The starting design is a 121-residue nanobody, modelled against a helical face of an anti-sigma factor antagonist from an unclassified member of Candidatus Omnitrophota. Every structure and binding outcome described here comes from computation rather than experiment.

The target sequence, possibly one domain of the protein, is: MKAREGKVNIKIEKINDNVIVKLEGELNMNYSNMLRETFKKILKDGNIKVLIDFEKVGFIDSSGIATLLEMFQNLEKVGGRMRLCHVNKRNIGVFEITKVHKLFGIFENREDALKGL

The starting nanobody is: QVQLVESGGGSVQAGGSLRLSCAASGYTFEDQSMAWFRQAPGKGDERVAVILIEYGVTNYADSVKGRFTISQDNAKNTVYLQMNSLKPEDTALYYCASGDPFTLSDEYDNWGQGTQVTVSS

Predicted starting complex, target first:
Amino acid sequence: MKAREGKVNIKIEKINDNVIVKLEGELNMNYSNMLRETFKKILKDGNIKVLIDFEKVGFIDSSGIATLLEMFQNLEKVGGRMRLCHVNKRNIGVFEITKVHKLFGIFENREDALKGL
Amino acid sequence: QVQLVESGGGSVQAGGSLRLSCAASGYTFEDQSMAWFRQAPGKGDERVAVILIEYGVTNYADSVKGRFTISQDNAKNTVYLQMNSLKPEDTALYYCASGDPFTLSDEYDNWGQGTQVTVSS
């Protein structure tokens, strides 16, 4: 028996009206469910400006992309915004193949992603 | 099929308040996005407030932020628009809309017919 859920850490911080979600690990199907529940809590708390920080994300698959899309659509419907930062070259390819990179504002660093969020 | 009926409009002096109601009849209230729009004479439609019913999360147009509040009563399948500190520029036909939260922000499936709000100076 071992820690099957220890592969993803989700850390939340708030700067002004912006919620920053720092992801750590691999966003596969098991951890996408944890992220989805985190997003539901963020929405229920009334937050509509969200930055996802990928600095410590090694891998993301289609389930992770779908989870981001669900949150993006909820935020768009309410007039909020979701931005991403620190998406490495390996993971940017997954976004490009699925064409979702055109939907997300993807920034190299946190500071640029927060400007005008 | 959802039907939306607005009520609560009327005439009020500047600085006054009104509360609009939008009663929905139909099955899918809990997973809807609900919004209030207004159309002033000679102007296009403006979405003044929006709520995602499942989450209760809201947003507002800058023109009404701090003065208007959207809220919900799920037991009555109703959303409200509390309008405070009303200005003559708030004069408009106010109507509600509902739609799937996964569609574009200005695409709604159901629209009410509206209730007139007139703010005199």

Residues are numbered sequentially along each chain, not by an antibody scheme. In the binder's CDR2, V50, L52, Y55, V57 and N59 cover a patch formed by target K40, L43, K44, G46, I48, N74, K77 and V78. Target K77 also lies against binder S33 and Y108, and hydrogen-bonds to T103 and the backbones of L104 and E107 in CDR3. Framework R47 and CDR2 N59 bond to the target backbone at K77 and V78, respectively. Each mutant is made from, and compared with, the best design so far, termed the baseline.

The first mutant is Y55F/D100E. Y55 rests against target K40, L43 and K44, while D100, in CDR3, only grazes K77. The pair is a predicted loss for binding, and the baseline stands. The mutant cannot be placed reliably on the target, so it is unclear whether the missing hydroxyl or the longer acidic side chain is responsible.

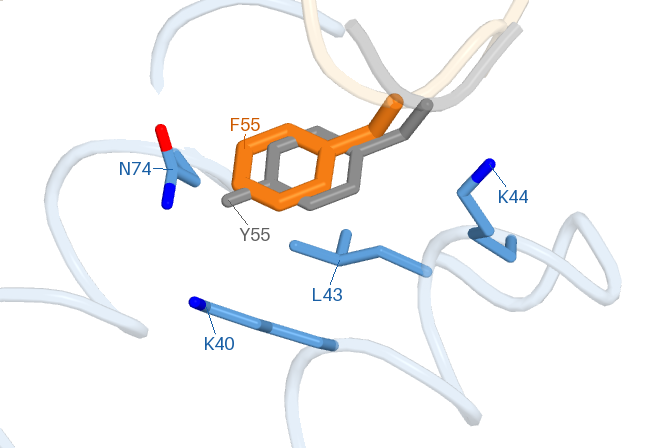
Y55F beside target K40, L43, K44 and N74, with the old side chain in gray, the new one in orange and target residues in blue. Dashes in these pictures mark polar contacts in a single prediction; a bond that most other predictions lack is treated as absent in the text.

Y55F/T103S combines the same change at the K40/L43/K44 patch with removal of a methyl group from T103, a hydrogen-bond partner of target K77. With both in place, the binder is predicted to bind better, and this mutant becomes the baseline. F55 keeps the tyrosine's contacts and S103 keeps the bond. A phenyl ring plausibly suffices against leucine and the aliphatic stems of lysines. Neither change can be credited alone, but the result casts suspicion on D100E in the previous mutant.

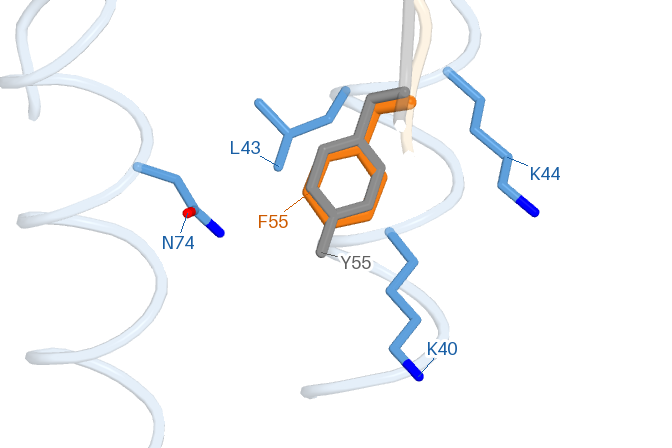
Y55F among target K40, L43, K44 and N74.

T58S trims a CDR2 residue that only brushes target I48. Should the binder carry it, affinity is expected to rise, and it is carried forward. S58 remains just as marginal to the interface, so the contacts do not explain the gain.

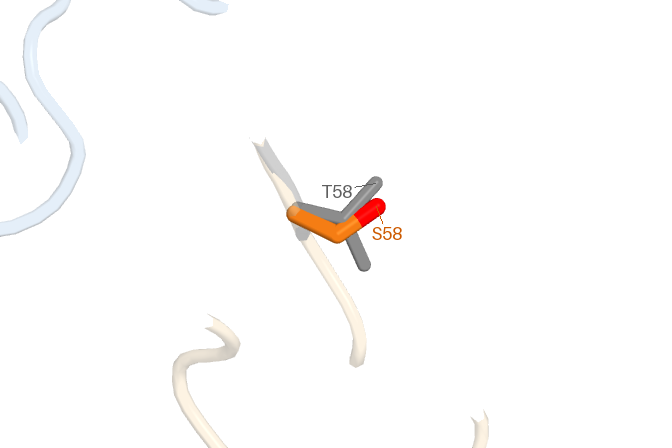
T58S, with no target residue near enough to be drawn.

F102N replaces a CDR3 ring that, in the current baseline, lies against target E70 and Q73. After this change, modelled affinity is about level with the baseline, which is retained. N102 finds no lasting partner. Binder S33, D100 and S103 lose their interactions with target K77, while L104 comes to rest against Q73. The loop appears able to settle differently without the ring, perhaps offsetting what it gives up.

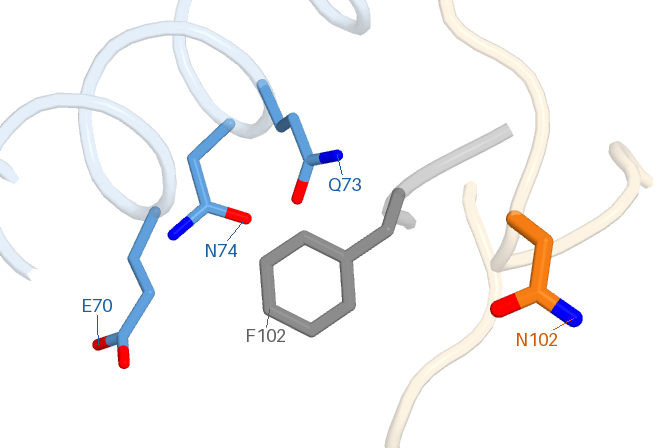
F102N near target E70, Q73 and N74.

F55L/Y108F alters two aromatic residues: F55, on target K40, L43 and K44, and Y108, alongside K77. The predicted effect on binding is strongly negative, and neither change is kept. No dependable bound arrangement emerges. Leucine may cover the lysine stems less well than a flat ring, or the hydroxyl of Y108 may support CDR3; the two possibilities cannot be separated.

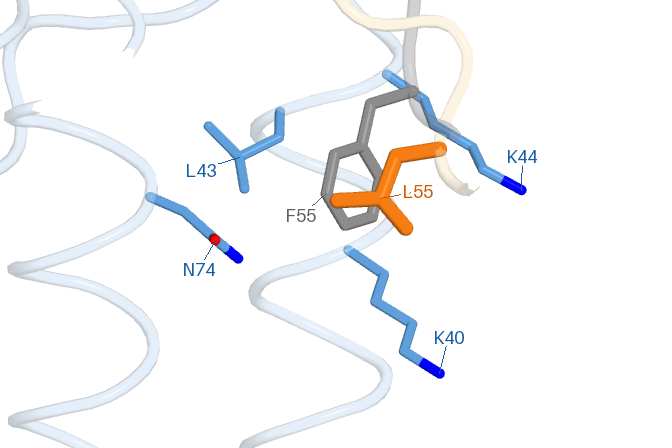
F55L beside target K40, L43, K44 and N74.

V50I/D100Y enlarges V50, which meets target V78, and D100, whose backbone in this baseline hydrogen-bonds to K77. The combination is a large computed loss for binding and is set aside. Its position on the target is uncertain. Crowding near the adjacent K77 and V78 is a reasonable inference, though either change could be the source.

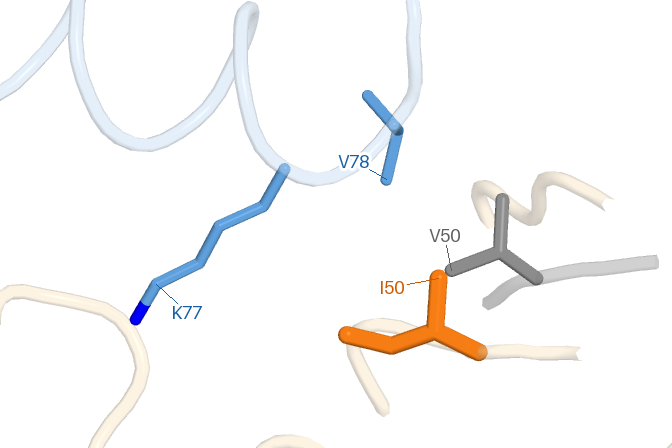
V50I next to target K77 and V78.

F102D/S103Y exchanges the ring on target E70 and Q73 for an acid, and the serine bonded to K77 for a bulky aromatic. So changed, the binder is predicted to bind worse, and the baseline holds. D102 makes no persistent contact, Y103 only skims K77, and the backbones of D100, L104 and E107 all lose their bonds to that lysine. Aspartate may be repelled by target E70, and tyrosine may be too large for the loop's fit around K77.

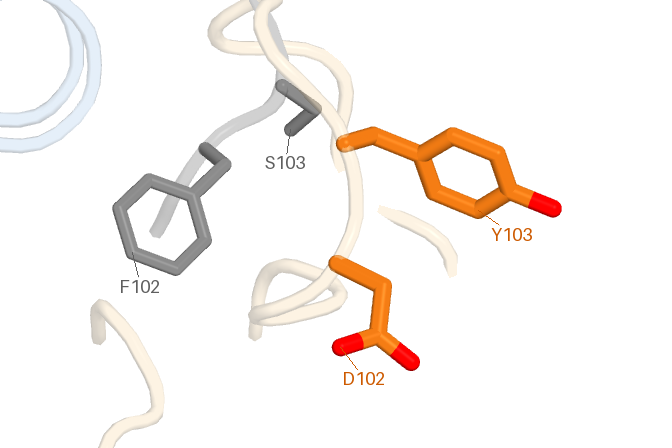
F102D/S103Y, with the old binder laid onto the new pose and no target residue close enough to be drawn.

D100P places a proline where the binder backbone bonds to target K77. If the binder carries it, affinity is expected to fall, so D100 stays. P100 makes only glancing contact, and the bonds from S103 and L104 to K77 also disappear. A lysine amine donates to carbonyl oxygens, which proline still has, so the likelier problem is that its rigid ring reshapes the loop. Loss of a negative charge near the lysine may also contribute.

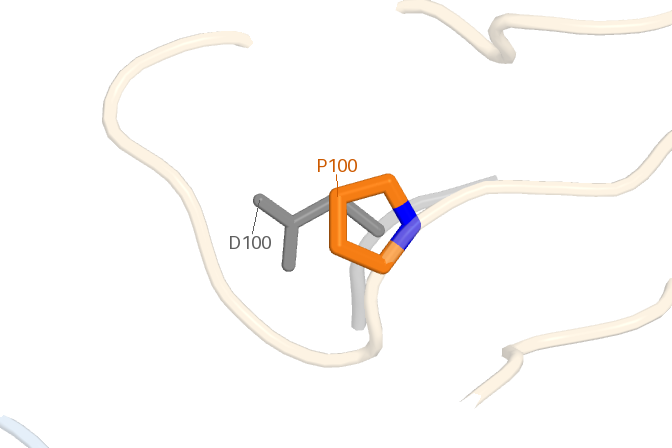
D100P, with no target residue within drawing range.

F55R/F102V removes the rings that meet target K40, L43 and K44 on one side of the site and E70 and Q73 on the other. The computed result is a large loss in affinity relative to the baseline, and the mutant is dropped. It has no well-defined binding mode. Arginine would bring positive charge to a patch already bearing lysines, which makes F55R the more natural suspect, although it is not tested alone.

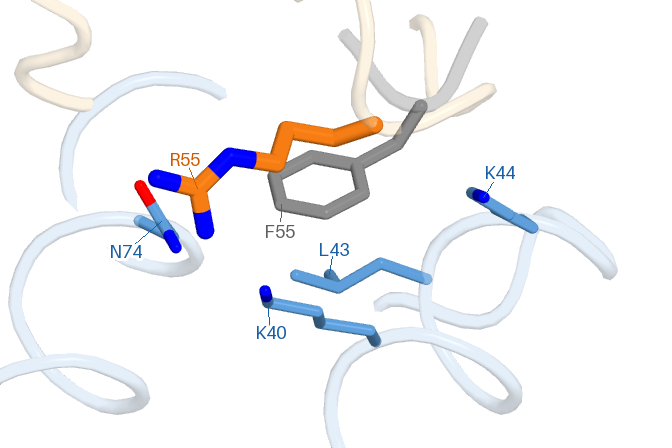
F55R, with the mutant laid onto the earlier design's pose, beside target K40, L43, K44 and N74.

E107I/Y108L puts aliphatic side chains at two CDR3 positions that engage target K77, E107 through its backbone and Y108 through packing. The modelled effect on binding is sharply negative, leaving the baseline unchanged. Neither new residue stays in touch with the target. Binder S33 and R47 lose their interactions with K77, and F102 leaves E70. This spread suggests that the acid, the ring or both help organize the pocket that receives the lysine.

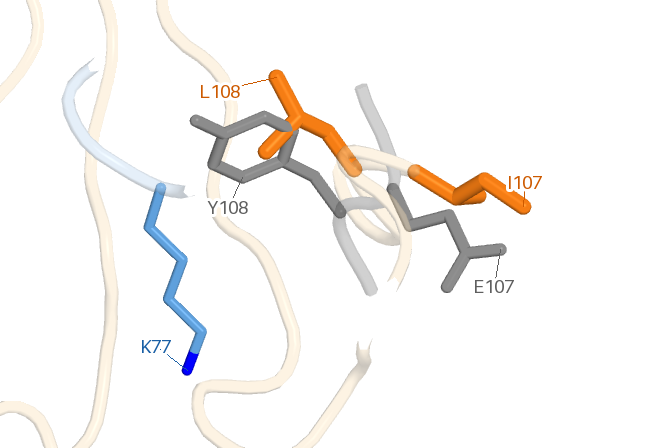
E107I/Y108L with target K77.

F102Y adds a hydroxyl to the ring lying against target E70 and Q73. It is a predicted gain for binding and joins the baseline. Y102 preserves those contacts and extends to target N74, which also acquires a hydrogen bond from the backbone of binder P101. Tyrosine probably suits this polar stretch of helix because it offers the same flat surface with a more polar edge.

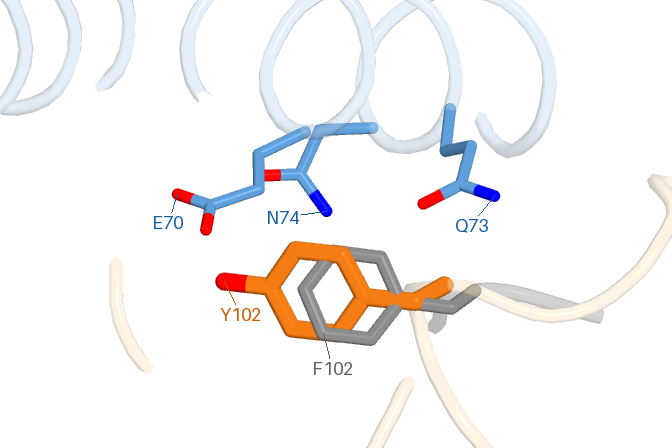
F102Y against target E70, Q73 and N74.

D100P is next made in the Y102 background, where the D100 backbone still bonds to target K77. With proline in place, the binder is predicted to bind worse, and the change is not adopted. P100 scarcely reaches K77, and neighbouring P101 loses its bond to target N74. Different neighbouring bonds suffer in the two backgrounds, consistent with proline distorting the loop.

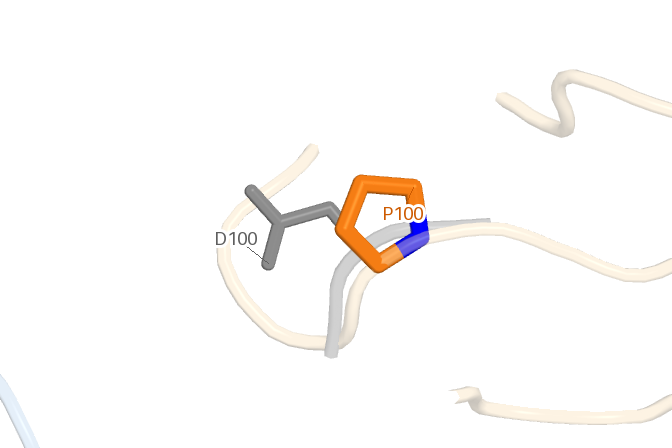
D100P in the Y102 background, with no target residue close enough to appear.

P101I replaces the proline whose backbone bonds to target N74. In a binder carrying it, affinity is expected to fall steeply, so P101 remains. I101 has only faint contact with N74 and K77. Binder S33 and D100 disengage from K77, and Y102 from E70. The proline may hold the backbone in a shape that seats the adjacent tyrosine.

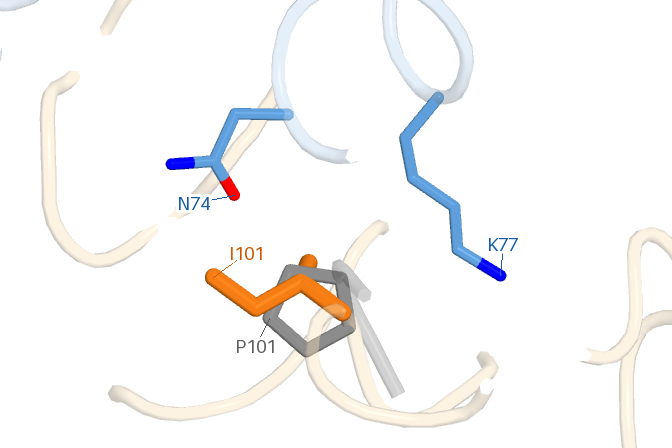
P101I near target N74 and K77.

P101I/Y102N repeats that change while also replacing the tyrosine that spans target E70, Q73 and N74. After both changes, the binder shows approximate parity in predicted affinity with the baseline, which stays in place. I101 remains marginal and N102 has no stable contact. Binder S33, L52 and D100 lose their interactions with target K77, but the backbones of S103 and S105 form new bonds to it. The cost of P101I therefore depends on its neighbour: a small polar residue at 102 may let the loop regroup around the lysine in a way that tyrosine does not.

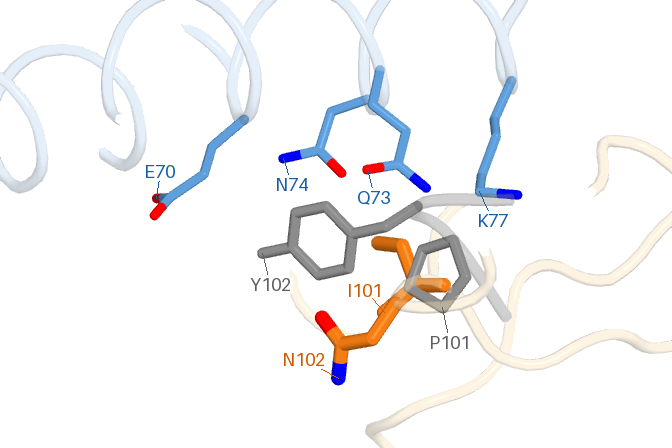
P101I/Y102N with target E70, Q73, N74 and K77.

S105W introduces a large ring at a CDR3 position that only lightly touches target E76 and K77. Its computed effect on binding is strongly negative, and the serine is retained. W105 merely brushes K77, while binder P101 loses its bond to N74. The added bulk may shift the loop, though these modest contact differences do not fully account for so large a loss.

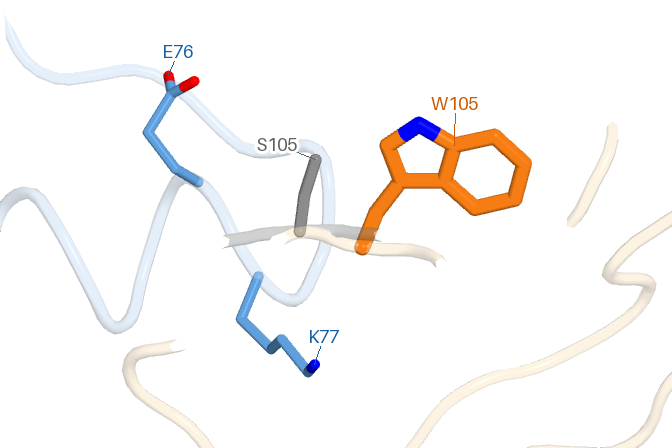
S105W beside target E76 and K77.

E107D shortens, by one methylene, a residue whose backbone bonds to target K77. This is a predicted loss for binding, and E107 is kept. D107 preserves both the bond and the charge, so the contacts offer no explanation. The reach of the glutamate side chain may matter.

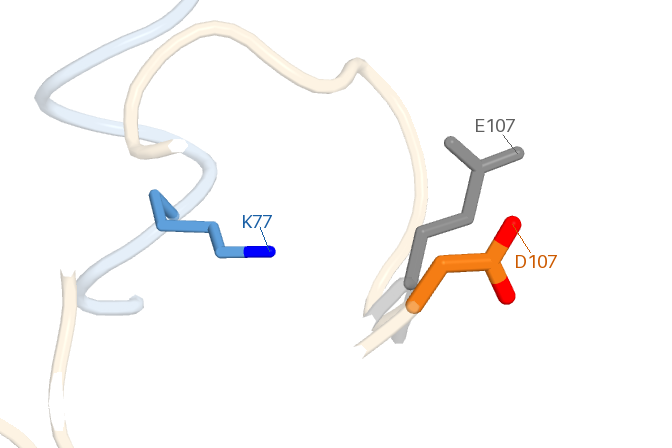
E107D next to target K77.

The best design overall carries Y55F/T58S/F102Y/T103S. It is predicted to bind far better than the starting nanobody, with moderate confidence in the modelled interface.

Its sequence is: QVQLVESGGGSVQAGGSLRLSCAASGYTFEDQSMAWFRQAPGKGDERVAVILIEFGVSNYADSVKGRFTISQDNAKNTVYLQMNSLKPEDTALYYCASGDPYSLSDEYDNWGQGTQVTVSS

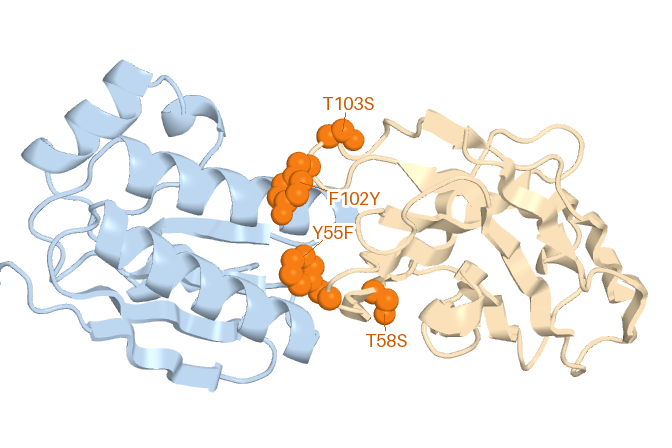
The whole final complex, with the target in pale blue, the binder in pale orange and side chains that differ from the start as orange spheres.

The predictions favor a binder that encloses target K77. Backbone groups at binder positions 100, 104 and 107, a small hydroxyl-bearing residue at 103, and packing from S33 and Y108 surround the lysine, while R47 bonds to its backbone. Aspartate at 100 and glutamate at 107 are preferred over the alternatives tried, even though their hydrogen bonds to the target use the main chain. On one flank, the favored arrangement is a phenyl ring at 55 against target K40, L43 and K44, supported by aliphatic V50, L52 and V57 and by N59 bonding to the V78 backbone. Serine is preferred at 58 for no evident structural reason. On the other flank, tyrosine at 102, preceded by proline, best suits target E70, Q73 and N74, although asparagine can be accommodated with a different set of loop contacts.

The predictions argue against proline at 100, tryptophan at 105, a shorter acid at 107, and isoleucine at 101 when tyrosine follows. On the weaker evidence of paired changes, they also disfavor leucine or arginine at 55, extra bulk at 50, 100 or 103, an acid at 102 facing target E70, and aliphatic replacements at 107 and 108.